# Substitutions in a nanobody against an NYN domain protein

The target was an NYN domain-containing protein from Dehalococcoides mccartyi.

Target sequence: MMSGVLSSTRNVYTKVMVFIDAGYLKSSLESYHMGGIIDYSKIIEKLVNGRQLLRTYYYTAKIEKPPTPLWERLQQEQQRLFSSIAHQPYMEVRLGRLQFTKDGEAHQKGVDVLIAIDMLRFAIKHNYDTAILLSGDGDFADIIRMVKDEGRLVEIATFDGSKSFALQSSCDVCTEITKEWLKDCHK

Starting nanobody, numbered sequentially along the chain: DVQLVESGGGLVQPGGSLRLSCAASGRMDFYDVIGWFRQAPGKAREFVVAIVNNVILKDAVSLEGRFTISRDNAKNTVYLQINSLRPEDTAVYYCASLDLLKTPNYNDPRAYDYWGQGTLVTVSS

Here is the predicted structure of the unmutated complex.
Amino acid sequence: MMSGVLSSTRNVYTKVMVFIDAGYLKSSLESYHMGGIIDYSKIIEKLVNGRQLLRTYYYTAKIEKPPTPLWERLQQEQQRLFSSIAHQPYMEVRLGRLQFTKDGEAHQKGVDVLIAIDMLRFAIKHNYDTAILLSGDGDFADIIRMVKDEGRLVEIATFDGSKSFALQSSCDVCTEITKEWLKDCHK
Amino acid sequence: DVQLVESGGGLVQPGGSLRLSCAASGRMDFYDVIGWFRQAPGKAREFVVAIVNNVILKDAVSLEGRFTISRDNAKNTVYLQINSLRPEDTAVYYCASLDLLKTPNYNDPRAYDYWGQGTLVTVSS
Repeated sequence: MMSGVLSSTRNVYTKVMVFIDAGYLKSSLESYHMGGIIDYSKIIEKLVNGRQLLRTYYYTAKIEKPPTPLWERLQQEQQRLFSSIAHQPYMEVRLGRLQFTKDGEAHQKGVDVLIAIDMLRFAIKHNYDTAILLSGDGDFADIIRMVKDEGRLVEIATFDGSKSFALQSSCDVCTEITKEWLKDCHK
Repeated sequence: DVQLVESGGGLVQPGGSLRLSCAASGRMDFYDVIGWFRQAPGKAREFVVAIVNNVILKDAVSLEGRFTISRDNAKNTVYLQINSLRPEDTAVYYCASLDLLKTPNYNDPRAYDYWGQGTLVTVSS
């Protein structure tokens, strides 16, 4: 028997995939006044905790049909940002879309669906042993249970301002990311 | 809850220059608009210029190109460079923030959610 996976014991053979709701991460760091100073790779490294990181998936929304010249300029800037992220090692960008109302409001579409589909399809294919989900949205509780039913482990990383009982009760391990937790994640 | 603090105001002579700063307590998100407004005595708040990400937002009334906006992401700070100052530029200058996802109306002060307390610019004759 390989050394069993214990809840706090590091196992370098454990294959980990990380799933990041970019909006949640960004908003949460904003609430801590740390948005511009945190190195995301250090957050990932700390969550992975010496295990085998296979891939980090970064989920956000793209400007698909810019309704004005301003939004066309922002689309160009966003494409550069996504290109920059995609060149980072073991990083994949996954894109939902922004939809615009008649009044010019923008709504994110498809991001949560992409996260759920990827977590489950990779679990079914046995591509990972442990999923780490960085989100505070309790709507993921059902997909987390389905991933666990496929025999995979699910860890959740949440910020203290956005706890969800449904999310916490569904996962195997919940890490609370506090300002103190982030002290060694500065750029 | 974004807090905004303006600085850099003061007394200057006509033809001079000033650089105003707007320091944000939270970082500026990709879609956060930081706008500069000014209010002269007895007048309504007037849109000057704004920025979102690296895109500069100007009104049709461009103030003759004398106002330039820039940002320093590392300091979460937006700057307003005011050149060739005239007595009619005397006003309290405010920075404010708006979420572009909520509204496109960056030149309307009523659309802005968060305001600084302002910094006074006085141009003496």

All structures and binding outcomes here were computed predictions, not assay measurements.

## 1. Binder position 31

Changing tyrosine 31 to phenylalanine was predicted to weaken binding. In CDR1, Tyr31 had rested against the target's Trp71 and Leu98 and hydrogen-bonded to its Gln78. The mutant could not be placed reliably on the target. Phenylalanine lacks only the hydroxyl, which suggested that this polar group helped anchor the ring.

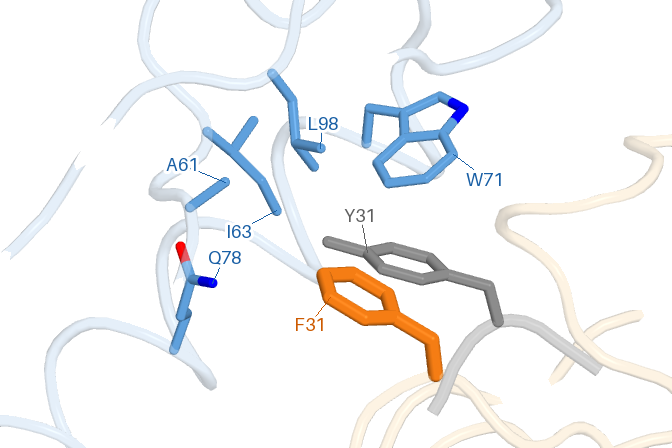
Tyrosine 31 to phenylalanine near target Trp71, Gln78 and Leu98, with the old side chain gray, the new one orange and target residues blue. Only one of the repeated predictions is pictured each time, with dashes for its possible hydrogen bonds; only those that persist from model to model count as bonds in the text.

## 2. Binder positions 27 and 55

The mutant with arginine 27 to serine and valine 55 to methionine was a predicted hit comparable to the parent sequence, the best design so far. In CDR1, Arg27 had only grazed the target's Lys26, Glu30, Gly35 and Gly36, while serine settled against Gly35. In CDR2, Met55 kept valine's contacts with target Leu70 and Arg73 and added Leu74. The pair brought no clear gain and was dropped.

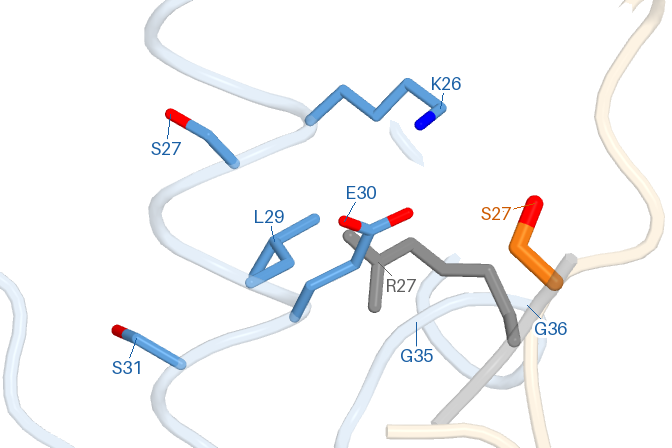
Arginine 27 to serine near target Lys26, Glu30, Gly35 and Gly36.

## 3. Binder positions 29 and 101

Changing aspartate 29 to threonine and leucine 101 to valine was expected to make binding much weaker. Asp29 had formed a salt bridge with target Lys26. Leu101, in CDR3, had touched target Trp71 and Ala106, with a backbone-to-backbone hydrogen bond to the latter. No dependable complex emerged, and either the lost charge or valine's shorter reach could have been responsible.

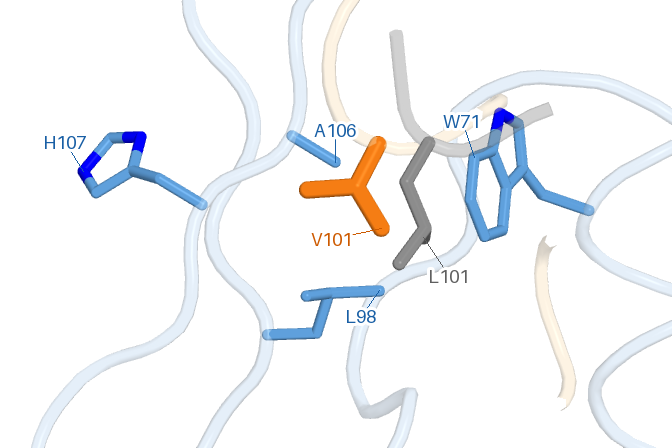
Leucine 101 to valine near target Trp71, Leu98 and Ala106.

## 4. Binder positions 29 and 31

Compared with the parent sequence, aspartate 29 to glutamate with tyrosine 31 to proline produced far looser predicted binding. The mutant's position on the target was uncertain. Glutamate kept the charge that had paired with target Lys26, but on a longer arm. Proline removed the aromatic ring and hydroxyl and constrained the backbone, making it a plausible, though unisolated, cause.

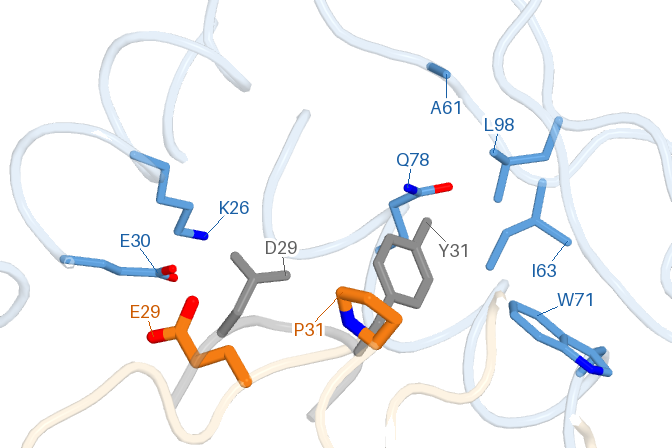
Tyrosine 31 to proline and aspartate 29 to glutamate, laid onto the earlier pose, near target Lys26, Trp71, Gln78 and Leu98.

## 5. Binder positions 26 and 28

The model suggested that glycine 26 to leucine with methionine 28 to aspartate enhanced recognition of the target. Neither original CDR1 residue had made a lasting contact. Leu26 now lay against target His33 and Gly35, and Asp28 against Gly35 and Gly36. Extending the interface onto this target loop probably helped, though neither substitution could be credited alone. This mutant became the parent sequence.

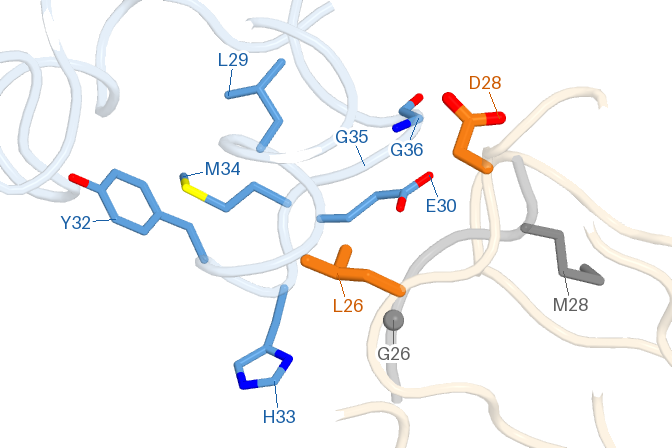
Glycine 26 to leucine and methionine 28 to aspartate beside target His33, Gly35 and Gly36.

## 6. Binder positions 26 and 32

Changing leucine 26 to proline and aspartate 32 to threonine had essentially no effect on predicted binding. Pro26 touched target His33 and Gly35, as leucine had. Asp32, in CDR1, had sat near the like-charged target Glu30, whereas neutral Thr32 made no persistent contact. The parent sequence was retained.

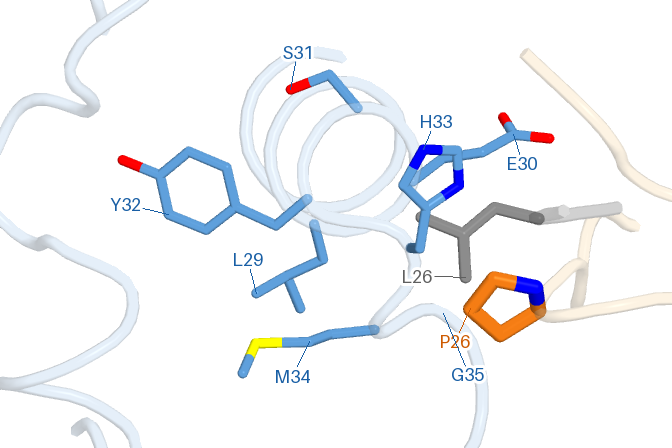
Leucine 26 to proline beside target His33 and Gly35.

## 7. Binder position 32

The mutant with only aspartate 32 to threonine was a stronger predicted hit than the parent sequence. Threonine formed no stable contact, so the benefit probably came from relieving repulsion with target Glu30. By inference, Pro26 had cancelled this gain in the previous mutant. Thr32 was carried forward.

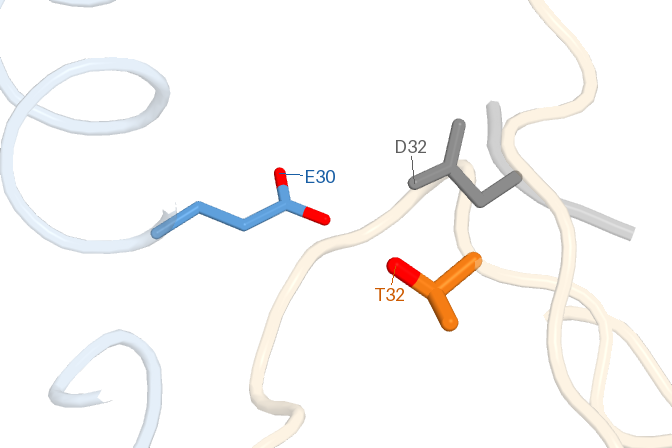
Aspartate 32 to threonine near target Glu30.

## 8. Binder positions 53 and 104

Introducing asparagine 53 to isoleucine and proline 104 to glutamine was expected to make binding much weaker. Asn53, in CDR2, had touched target Glu77, and Pro104, in CDR3, target Gly104. The nanobody adopted another pose, with Ile53 against target Ile117 and Leu120. Gln104 met target Gly96, Gly110 and Leu114 and hydrogen-bonded to the Arg97 backbone. These new contacts apparently could not replace the original fit.

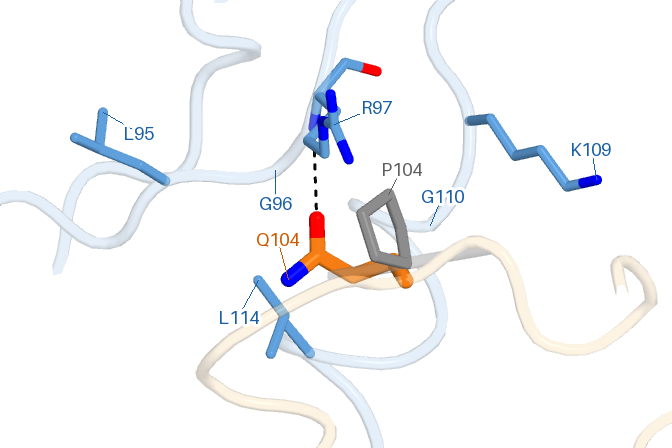
Proline 104 to glutamine, with the old binder laid onto the new pose, near target Gly96, Arg97, Gly110 and Leu114.

## 9. Binder positions 54 and 57

Against the parent sequence, asparagine 54 to histidine with leucine 57 to phenylalanine gave far looser computed binding. In CDR2, Asn54 had hydrogen-bonded to target Glu77, and Leu57 had leaned on target Leu70. No trustworthy pose was found. Either of the bulkier rings may have fitted poorly against this target helix.

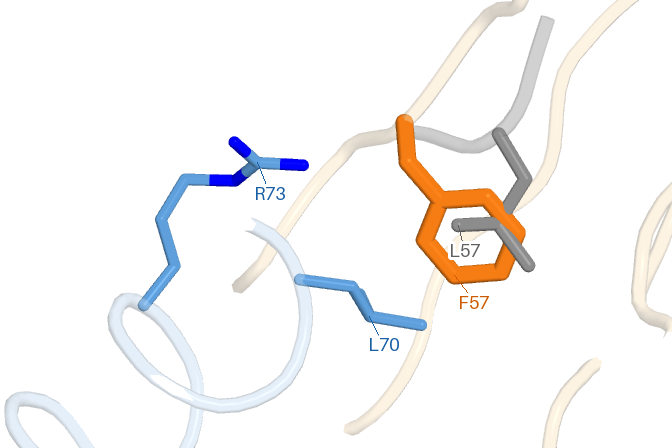
Leucine 57 to phenylalanine near target Leu70 and Arg73.

## 10. Binder positions 29 and 53

The model suggested that aspartate 29 to glutamate with asparagine 53 to proline hindered recognition. Glu29 lost the salt bridge to target Lys26 and merely brushed Gly36, so charge alone seemed insufficient. Pro53 kept only faint contact with target Glu77. Binder Phe30 and Val55 lost contact with target Leu81 and Leu70, respectively. New packing of binder Asn54 with target Glu77, and binder Tyr106 with target Leu70, evidently did not compensate.

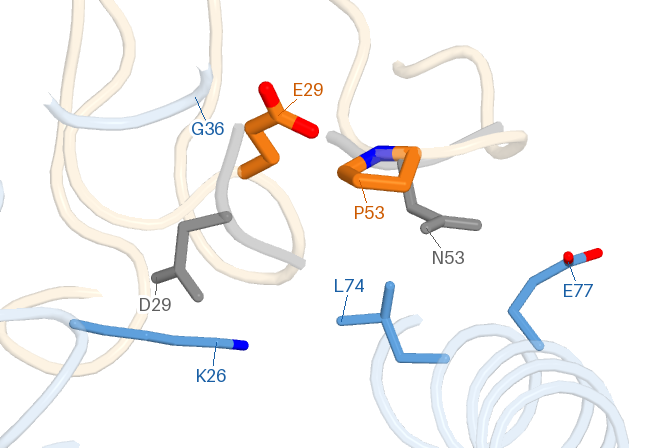
Aspartate 29 to glutamate and asparagine 53 to proline near target Lys26, Gly36, Leu74 and Glu77.

## 11. Binder position 57

Changing leucine 57 to isoleucine left predicted binding about the same. Both isomers touched target Leu70, which binder Tyr106 now also reached. This hydrophobic contact seemed to accept either branching pattern, and Leu57 stayed.

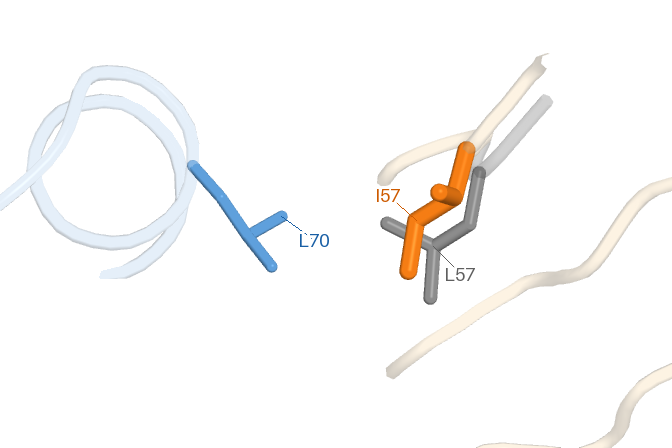
Leucine 57 to isoleucine beside target Leu70.

## 12. Binder positions 53 and 114

The mutant with asparagine 53 to alanine and tyrosine 114 to glutamate was a stronger predicted hit than the parent sequence. Ala53 gave up asparagine's contact with target Glu77 and only skimmed Leu74, while binder Val55 lost contact with target Leu70. Position 114, in CDR3, made no regular target contact before or after. The contacts did not explain the gain. Both substitutions were carried forward.

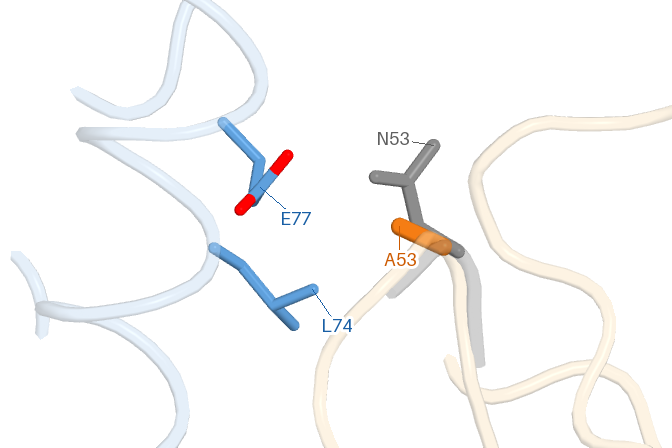
Asparagine 53 to alanine near target Leu74 and Glu77.

## 13. Binder positions 55 and 101

Changing valine 55 to isoleucine and leucine 101 to arginine was expected to make binding much weaker. The pose changed, and Ile55 met target Ala116, Ile117 and Ile143 instead of Arg73 and Leu74. Arg101 lost leucine's contacts with target Leu98 and Ala106, including the backbone hydrogen bond. A charge on that hydrophobic patch was a plausible cause, although it was not tested alone.

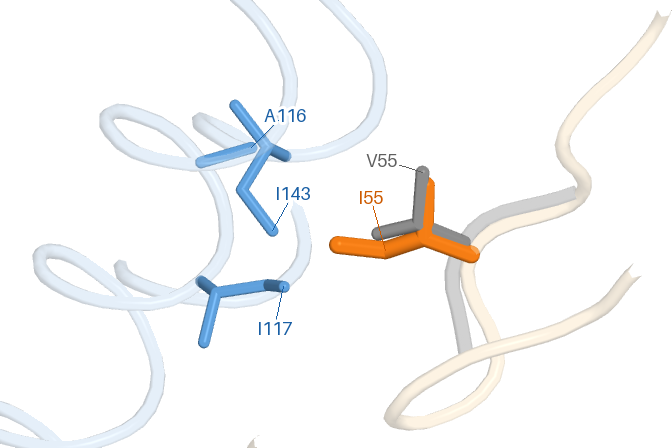
Valine 55 to isoleucine, with the old binder laid onto the new pose, near target Ala116, Ile117 and Ile143.

## 14. Binder positions 27 and 106

Relative to the parent sequence, arginine 27 to asparagine with tyrosine 106 to asparagine produced far looser modelled binding. Arg27 had by now formed a salt bridge with target Glu30, and Tyr106, in CDR3, had lightly touched target Leu70. Neither asparagine held a contact, and binder Asp29 now lay near the like-charged Glu30. Binder Gln3 gained a hydrogen bond to the target's His33 backbone, and binder Val55 regained target Leu70.

Poorer charge pairing may have outweighed these gains. Serine at 27 had been tolerated in mutant 2, but that parent sequence lacked the salt bridge.

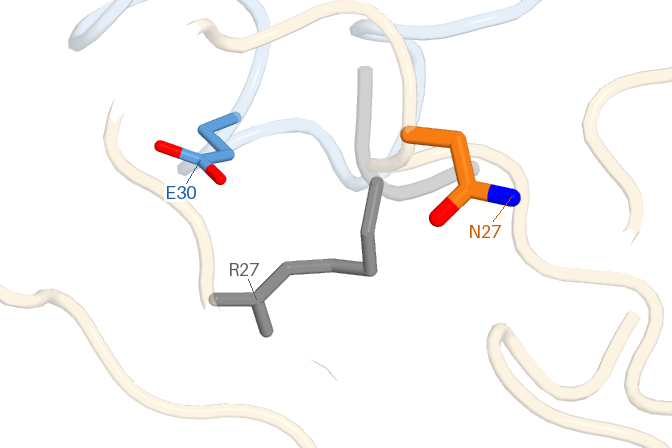
Arginine 27 to asparagine near target Glu30.

## 15. Binder positions 28 and 31

The model suggested that aspartate 28 to proline with tyrosine 31 to histidine severely hindered recognition. Asp28 had touched target Gly36 and, in this parent sequence, formed a salt bridge with target Lys187. The mutant had no reliable placement. Proline removed that charge, and the smaller histidine may have failed to bridge target Trp71, Leu98 and Gln78.

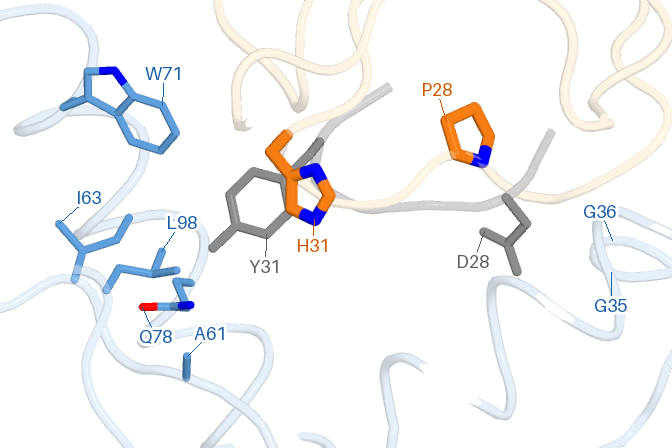
Tyrosine 31 to histidine and aspartate 28 to proline near target Gly36, Trp71, Gln78 and Leu98.

## 16. Binder position 31

Changing tyrosine 31 to tryptophan weakened predicted binding. Trp31 kept the contacts with target Trp71 and Leu98 and added Ile63, while binder Asn76 gained a hydrogen bond to the target's Gly36 backbone. However, the hydrogen bond to target Gln78 disappeared. As with phenylalanine, an aromatic ring without the hydroxyl seemed insufficient.

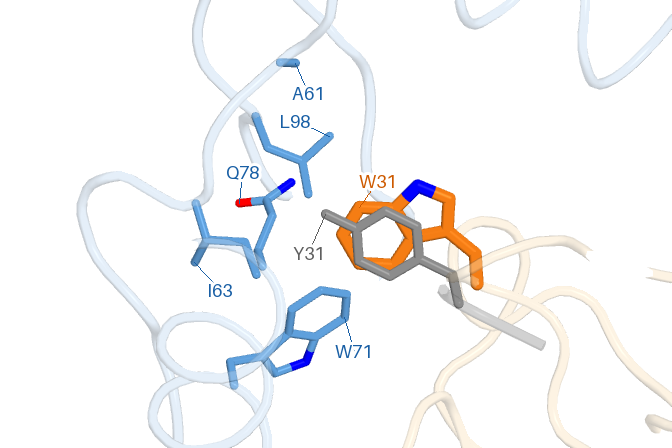
Tyrosine 31 to tryptophan near target Ile63, Trp71, Gln78 and Leu98.

## The final design

Mutant 12 was the best overall, with a confidently modelled interface and far better predicted binding than the start. It carried glycine 26 to leucine, methionine 28 to aspartate, aspartate 32 to threonine, asparagine 53 to alanine and tyrosine 114 to glutamate.

Final sequence: DVQLVESGGGLVQPGGSLRLSCAASLRDDFYTVIGWFRQAPGKAREFVVAIVANVILKDAVSLEGRFTISRDNAKNTVYLQINSLRPEDTAVYYCASLDLLKTPNYNDPRAYDEWGQGTLVTVSS

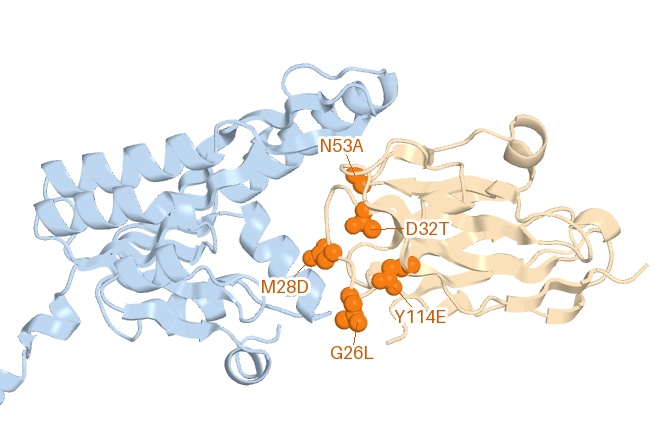
The final complex, with the target pale blue, the binder pale orange and side chains differing from the start as orange spheres.

## What the predictions favored

The predictions favored a hydrophobic center on the target helix running through Leu70, Trp71, Leu74 and Leu81, covered by binder Phe30, Val52, Val55, Leu57 and Leu100. Binder Tyr31 combined ring packing with a hydrogen bond to target Gln78, and no replacement tried matched it. Binder Asn54 hydrogen-bonded to target Glu77, and binder Leu101 and Pro104 met the target strand containing Gly104 and Ala106.

In CDR1, they favored complementary charges: binder Arg27, Asp28 and Asp29 paired with target Glu30, Lys187 and Lys26, respectively. Binder position 32 did better with neutral threonine, and binder Leu26 finished against target Ile37.

The clearest things to avoid were losing the binder's Tyr31 hydroxyl and placing aspartate at 32. Replacing Asp29 or Leu101, putting rings at 54 and 57, and introducing proline into CDR1 also looked unfavorable, although that evidence came only from paired substitutions.